The target is YhcF, a GntR-family DNA-binding transcriptional regulator from Bacillota: MPWNFDNSIPIYLQIMNEIQRKIFSSELHPGDKLPSIRDLAKEANVNPNTMQKALQELEALGLIQTERTSGKFVTEEEAKILQLKESYIEDKLKPFLTEMKKLGLAKADVIDRITRCKEETT

The starting binder is an antibody Fv: VH: EVQLVQSGAEVKKPGSSVKVSCKASGGTFSSSPYSWVRQAPGQGLEWMGGISLLFGILNYAQKFQGRVTITADESTSTAYMELSSLRSEDTAVYYCARYVRKPEVRIIWGQGTLVTVSS VL: NFMLTQPHSVSESPGKTVTISCTRSSRSAWNPVKYWYQQRPGSAPTTVIYREDERPSGVPDRFSGSIDSSSNSASLTISGLKTEDEADYYCQSHGDKPLGMVFGGGTKLTVL

Modelled complex:
Amino acid sequence: MPWNFDNSIPIYLQIMNEIQRKIFSSELHPGDKLPSIRDLAKEANVNPNTMQKALQELEALGLIQTERTSGKFVTEEEAKILQLKESYIEDKLKPFLTEMKKLGLAKADVIDRITRCKEETT
Amino acid sequence: EVQLVQSGAEVKKPGSSVKVSCKASGGTFSSSPYSWVRQAPGQGLEWMGGISLLFGILNYAQKFQGRVTITADESTSTAYMELSSLRSEDTAVYYCARYVRKPEVRIIWGQGTLVTVSS
Amino acid sequence: NFMLTQPHSVSESPGKTVTISCTRSSRSAWNPVKYWYQQRPGSAPTTVIYREDERPSGVPDRFSGSIDSSSNSASLTISGLKTEDEADYYCQSHGDKPLGMVFGGGTKLTVL
Repeated sequence: MPWNFDNSIPIYLQIMNEIQRKIFSSELHPGDKLPSIRDLAKEANVNPNTMQKALQELEALGLIQTERTSGKFVTEEEAKILQLKESYIEDKLKPFLTEMKKLGLAKADVIDRITRCKEETT
Repeated sequence: EVQLVQSGAEVKKPGSSVKVSCKASGGTFSSSPYSWVRQAPGQGLEWMGGISLLFGILNYAQKFQGRVTITADESTSTAYMELSSLRSEDTAVYYCARYVRKPEVRIIWGQGTLVTVSS
Repeated sequence: NFMLTQPHSVSESPGKTVTISCTRSSRSAWNPVKYWYQQRPGSAPTTVIYREDERPSGVPDRFSGSIDSSSNSASLTISGLKTEDEADYYCQSHGDKPLGMVFGGGTKLTVL
């Protein structure tokens, strides 16, 4: 997927979010090798320093690990991935549920509407 | 040692369904994604779909959407693929494949299950 | 979605070196060829290269994988070719959907 940045959000956070999405969806598997910072920055059309900051933050979260001469890899720690995936899902659900509550919907009403909602075929 | 053992060969009539099993041993069953890949006689490998219980993911290739159902049973360490509305072009060897990270990252394949669809 | 293109067949004499190419139809920094599989007649595929260029235990070091990002391609190189290397070879990348797999069309290697 091409990168599509929102001007209202720091670019390095959007890079983090995209890489997290790839990991949490198993598009990137535990232990997979990441492209170099140079290649990623070129693809995303961003400053290499911005890309480096995003990868450093992912490493600090424990999602990425650096192997000295081999490059950067997705962590092998599956429990860590699952823990962070749950937090990521909660961060999506809370704003959604908050907005639905502002529209006067109880949780049961939201669940009922989700149950009746048809998903797009992919 | 990680192994995948599939159910035996089947002969099916057009319009029927087949359900192929893939029993996993070694490692933790639910921690690995499983894919189903088929190979028609003399042809290449074709991805049908995959499941990850750990991450809650189930996806099918567009070509098989609506005809394929992939499930997994943790209690028996067995993944399943069911293909309905069989046609003669569905004659193929059906493989399960498991993503394994230890001792090294690789894909482990079952022995394959020949499904023959003929009148 | 994208395609991986391999030559239909290659042949070479014992002791020589053969290179099997795999070209992605569109550029991607994230999703180069990650795996190569060997499939002998009547057998399931087995992994000979993972992580783009690493070998599983038991795969001879005469098998090597490489990525050429400038040509959007990958290569499997087999040196010191032996008759037992005669097989079909497939490259593979992740698909666009989670858990998806995209395979090359396969290359039949004949050892003359």

The site centers on the target's loop from S26 to P35, with neighboring helices and an acidic patch around E76 and E78. All structures and binding outcomes here are computed, not measured.

Binder residues carry H: or L: for the heavy or light chain, numbered sequentially along each, and target residues have no prefix. The baseline is the best design so far.

## Variant 1: L:E52Y

L:E52, in CDR-L2, has no consistent contact with the target. Which binds more strongly, the tyrosine variant or the baseline?

Result: The baseline, by a wide predicted margin. The variant cannot be placed reliably on the target, so no contacts explain the loss.

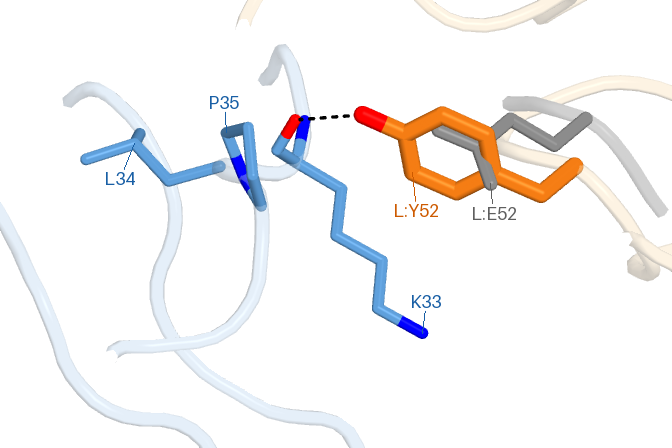
L:E52Y with target K33, L34 and P35, showing the old side chain in gray, the new one in orange and target residues in blue. In every panel, a dashed line is a polar contact in that particular model; the text follows the consensus of the predictions, so the two can differ.

## Variant 2: H:F55E/H:V105I

H:F55 in CDR-H2 rests against I81, and its backbone hydrogen-bonds to K85. H:V105 in CDR-H3 grazes P30, G31 and E76. Do these changes help or hurt?

Result: Neither, as modelled, and the baseline stays. H:E55 touches L82 but sits near the like-charged E78, while H:I105 packs against G31 and E76. Added packing may offset the repulsion.

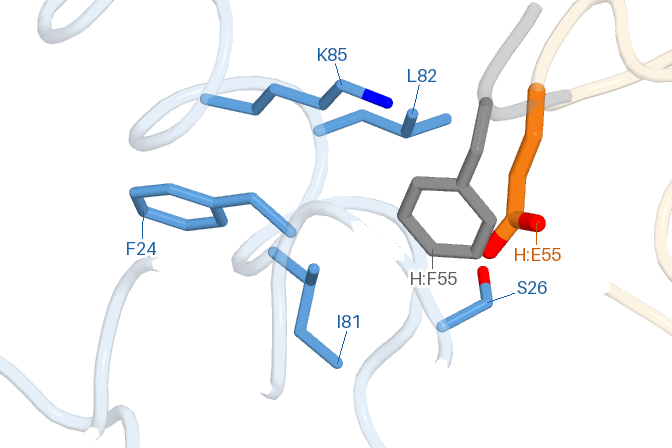
H:F55E with target F24, S26, I81, L82 and K85.

## Variant 3: H:F55P/H:R101K

Proline replaces the ring against I81. Lysine replaces H:R101 of CDR-H3, which lies along P30 and E76 and forms a salt bridge with E78. Is affinity gained or lost?

Result: Predicted affinity falls sharply, and no dependable bound structure emerges. Proline may distort CDR-H2, but this pair alone cannot assign blame.

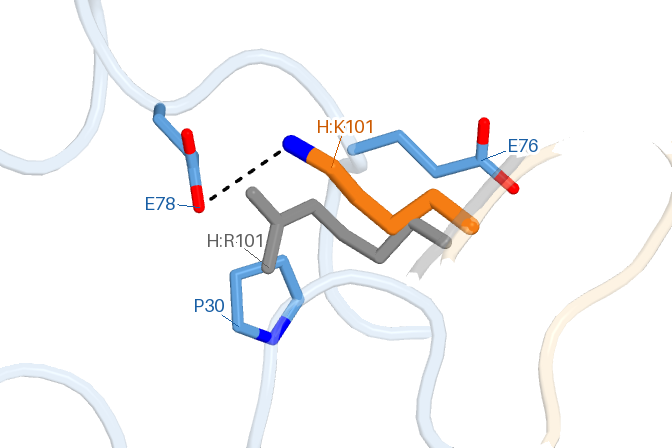
H:R101K with target P30, E76 and E78.

## Variant 4: H:I57T/H:R101K

The same lysine now accompanies a change at H:I57, which touches S25 from CDR-H2. Does binding go up, go down or stay flat?

Result: Roughly flat in the prediction, so neither change is kept. H:T57 hydrogen-bonds to S26, and H:K101 retains the E78 salt bridge while bonding to the E76 backbone. Lysine seems tolerable, which points to proline as the problem in variant 3.

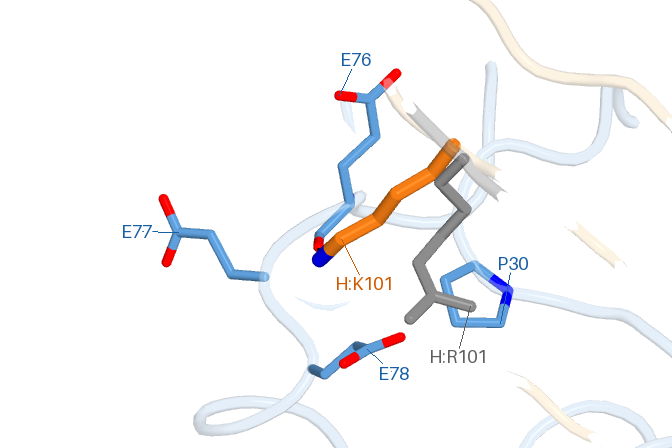
H:R101K with target P30, E76, E77 and E78.

## Variant 5: L:H94N

L:H94 in CDR-L3 leans on H29 and hydrogen-bonds to D32. Which ranks higher, histidine or asparagine?

Result: Asparagine is predicted to bind more strongly and enters the baseline. It keeps the D32 bond and adds one to the E27 backbone. L:L99 also gains a backbone hydrogen bond with S26, and H:P33 meets H29. The compact amide probably fits this loop's polar groups better than the ring does.

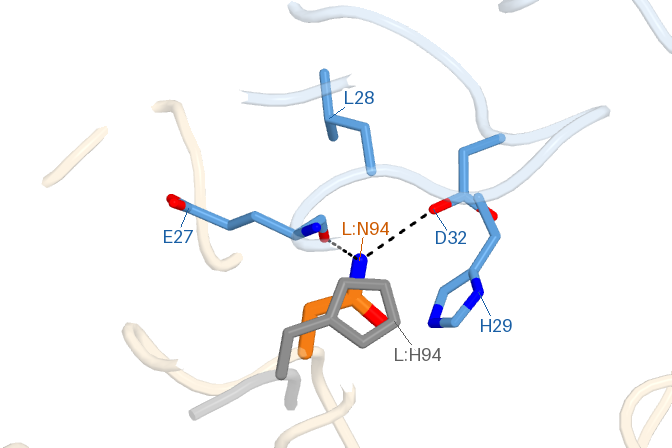
L:H94N with target E27, L28, H29 and D32.

## Variant 6: L:N94I

L:N94 now links the E27 backbone and D32. Does isoleucine here hurt or help?

Result: It hurts predicted binding, and asparagine stays. L:I94 only brushes E27, L28 and D32. Its side chain cannot form hydrogen bonds, which likely explains the loss.

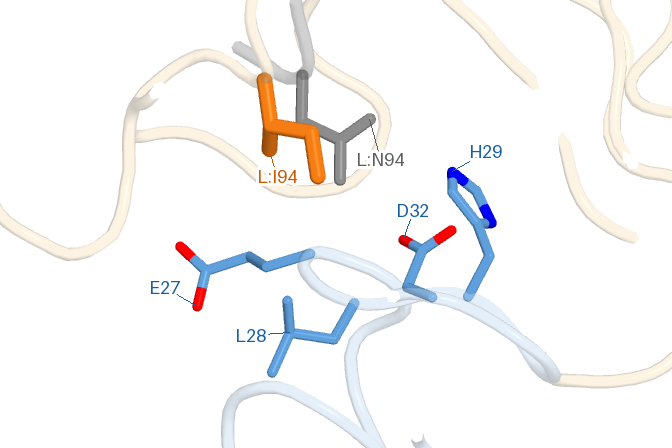
L:N94I with target E27, L28, H29 and D32.

## Variant 7: H:S31N

H:S31 in CDR-H1 just reaches E78. Does asparagine gain or lose affinity?

Result: Neither; computed affinity is about the same, and serine stays. H:N31 makes equally faint contact with E78, suggesting a peripheral position.

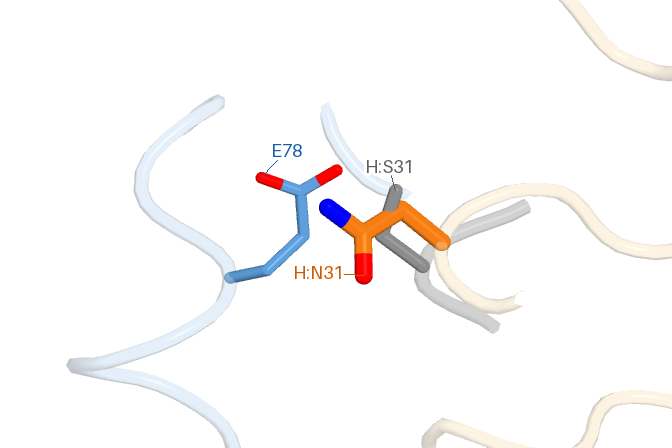
H:S31N with target E78.

## Variant 8: L:P98V

L:P98 in CDR-L3 sits against S25. With valine, is binding up, down or flat?

Result: Far down, by prediction. L:V98 contacts S25 and S26, and some packing appears elsewhere, but H:P33 loses H29 and H:F55 loses its baseline contacts with P30 and L82. The branched side chain may shift how the whole Fv sits.

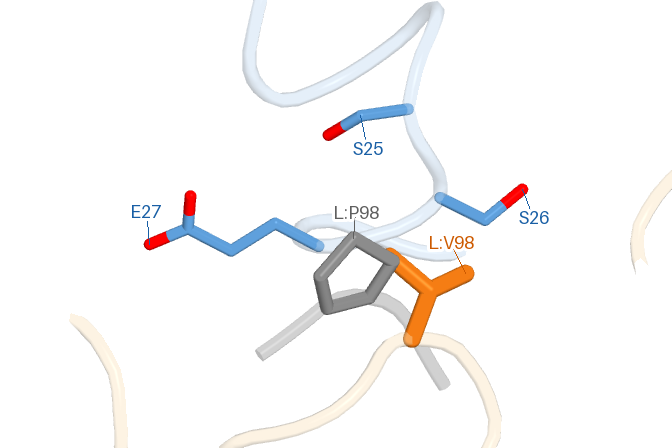
L:P98V with target S25, S26 and E27.

## Variant 9: L:N94T/L:P98Q

These changes replace the asparagine bonded to E27 and D32 and the proline against S25. Is the variant or the baseline stronger?

Result: The baseline is predicted to be far stronger. The variant has no trustworthy modelled placement. Threonine may be too short for asparagine's bonds and glutamine may crowd the loop, but their effects cannot be separated.

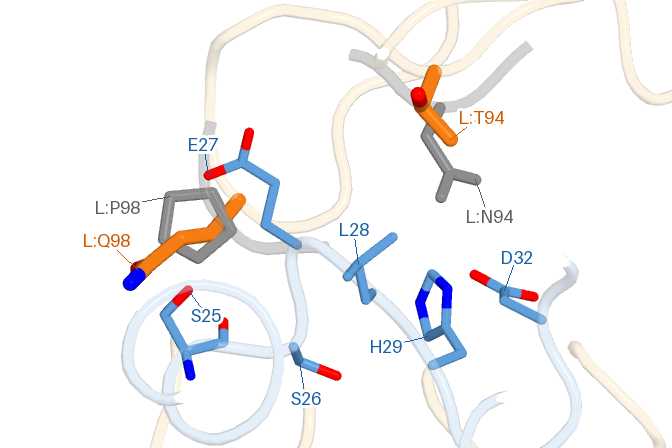
L:N94T/L:P98Q with target S25 through H29 and D32.

## Variant 10: L:P98G

Glycine removes the proline ring that meets S25. Does that help or hurt?

Result: It helps predicted binding and is carried forward. L:G98 only skims S25, S26 and E27, and H:P33 loses H29, so the contacts do not explain the gain. Perhaps a small, flexible residue lets CDR-L3 settle with less strain.

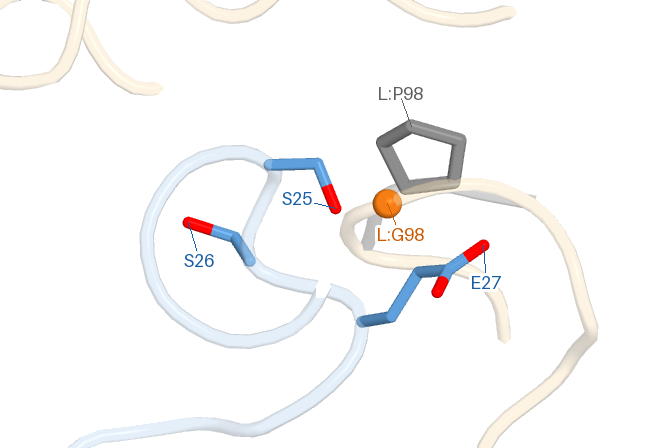
L:P98G with target S25, S26 and E27.

## Variant 11: L:W30D/L:G98Q

L:W30 in CDR-L1 nestles among W3, I19, K22, L28, P35 and L40, while L:G98 lightly touches S25 through E27. Does the variant gain or lose affinity?

Result: It loses heavily in the prediction, with no reliable bound arrangement. Aspartate probably suits tryptophan's largely hydrophobic pocket poorly, though L:Q98, also present in variant 9, may share the blame.

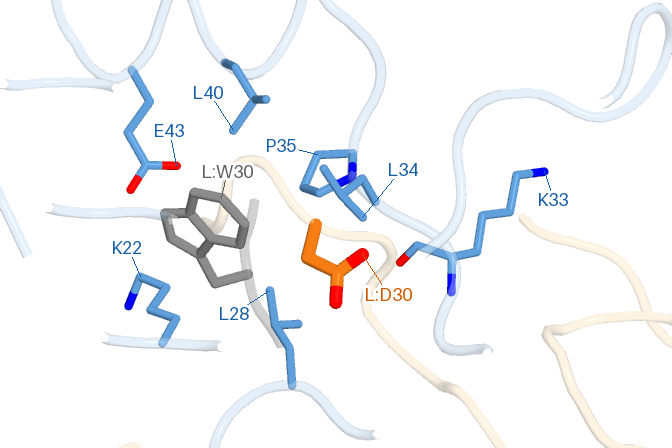
L:W30D, laid onto the earlier design's pose, with target K22, L28, P35, L40 and nearby residues.

## Variant 12: H:V105R

H:V105 makes only glancing contact with P30, G31 and E76. Does arginine send binding up or down, or leave it flat?

Result: Computed binding is about flat, and valine stays. H:R105 packs against G31 and forms a salt bridge with E76, but L:R51 loses its own bridge to E76. One pairing apparently replaces the other.

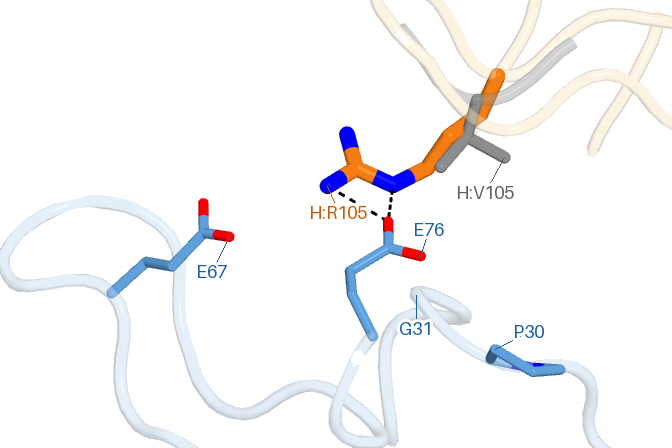
H:V105R with target P30, G31, E67 and E76.

## Variant 13: L:S28N/L:R51Q

L:S28 in CDR-L1 hydrogen-bonds to E43. L:R51 in CDR-L2 bonds to the G31 backbone, lies against F73 and forms salt bridges with E67 and E76. Which binds better, variant or baseline?

Result: The baseline is expected to bind better. L:N28 scarcely reaches E43, and L:Q51 keeps only the G31 bond. Losing positive charge beside the glutamates is a plausible cause, though the lost E43 bond may matter too.

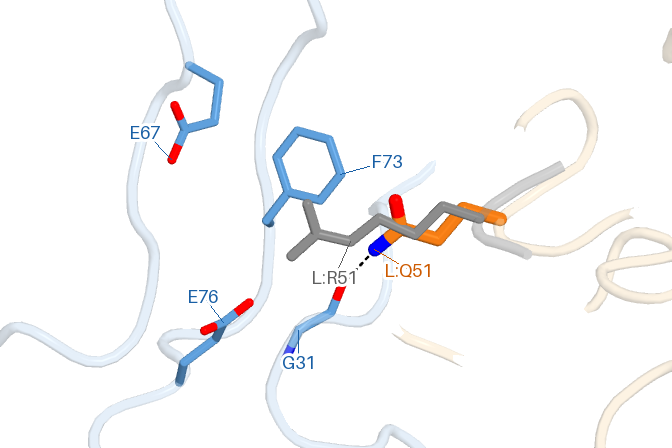
L:R51Q with target G31, E67, F73 and E76.

## Variant 14: L:K34R/L:E52W

L:K34 in CDR-L1 forms a salt bridge with D32 and bonds to the K33 backbone. In this baseline, L:E52 pairs with K33's charge. Do the changes hurt or help?

Result: They help predicted binding, and both are kept. L:R34 preserves lysine's interactions and adds packing against D32. L:W52 trades the salt bridge for contact along K33, L34 and P35, while L:W30 lets go of P35. Broader packing may explain the gain, but neither change is isolated, and tyrosine's poor showing in variant 1 warns that an aromatic ring alone may not suffice.

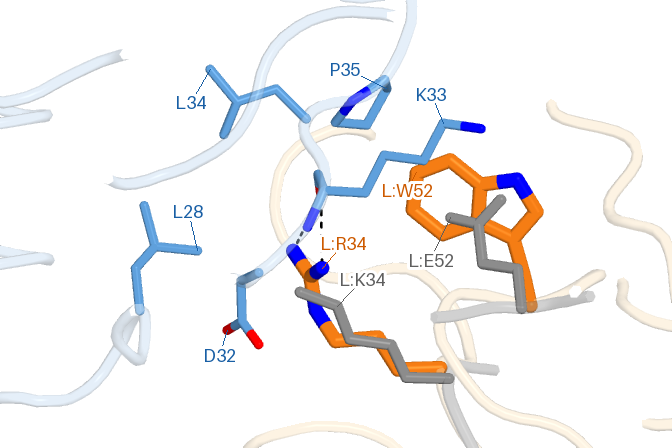
L:K34R/L:E52W with target L28 and D32 through P35.

## What the predictions favor

The best design carries L:K34R/L:E52W/L:H94N/L:P98G and is predicted to bind far better than the start: VH: EVQLVQSGAEVKKPGSSVKVSCKASGGTFSSSPYSWVRQAPGQGLEWMGGISLLFGILNYAQKFQGRVTITADESTSTAYMELSSLRSEDTAVYYCARYVRKPEVRIIWGQGTLVTVSS VL: NFMLTQPHSVSESPGKTVTISCTRSSRSAWNPVRYWYQQRPGSAPTTVIYRWDERPSGVPDRFSGSIDSSSNSASLTISGLKTEDEADYYCQSNGDKGLGMVFGGGTKLTVL

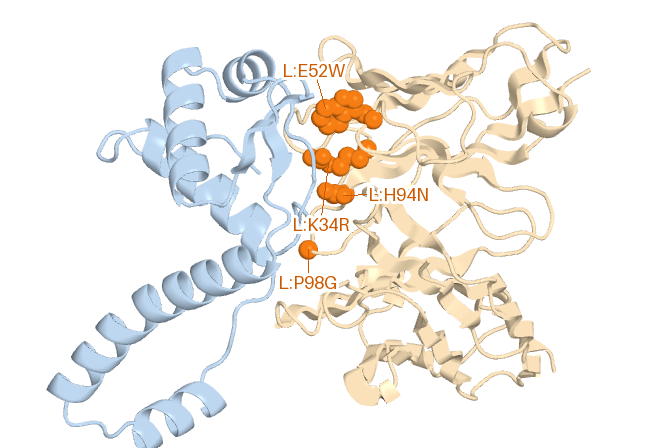
The final complex, with the target in pale blue, the binder in pale orange and side chains that differ from the start as orange spheres.

Along the target's central loop, the predictions favor polar partners: L:N94, L:R34 and H:Y99 converge on D32, with the light-chain pair also bonding to the loop's backbone. Glycine does best of the residues tried at L:98, and L:W52 covers K33 through P35 when accompanied by L:R34.

Around that loop, the modelled interface uses aromatic side chains on hydrophobic surfaces, with L:W30 near I19 and L40 and H:F55 near I81 and L82. Positive charges at L:51 and H:101 face E76 and E78.

The predictions argue against isoleucine at L:94, valine at L:98 and tyrosine alone at L:52. On evidence from paired changes only, they also disfavor proline at H:55, aspartate at L:30 and glutamine at L:51 or L:98.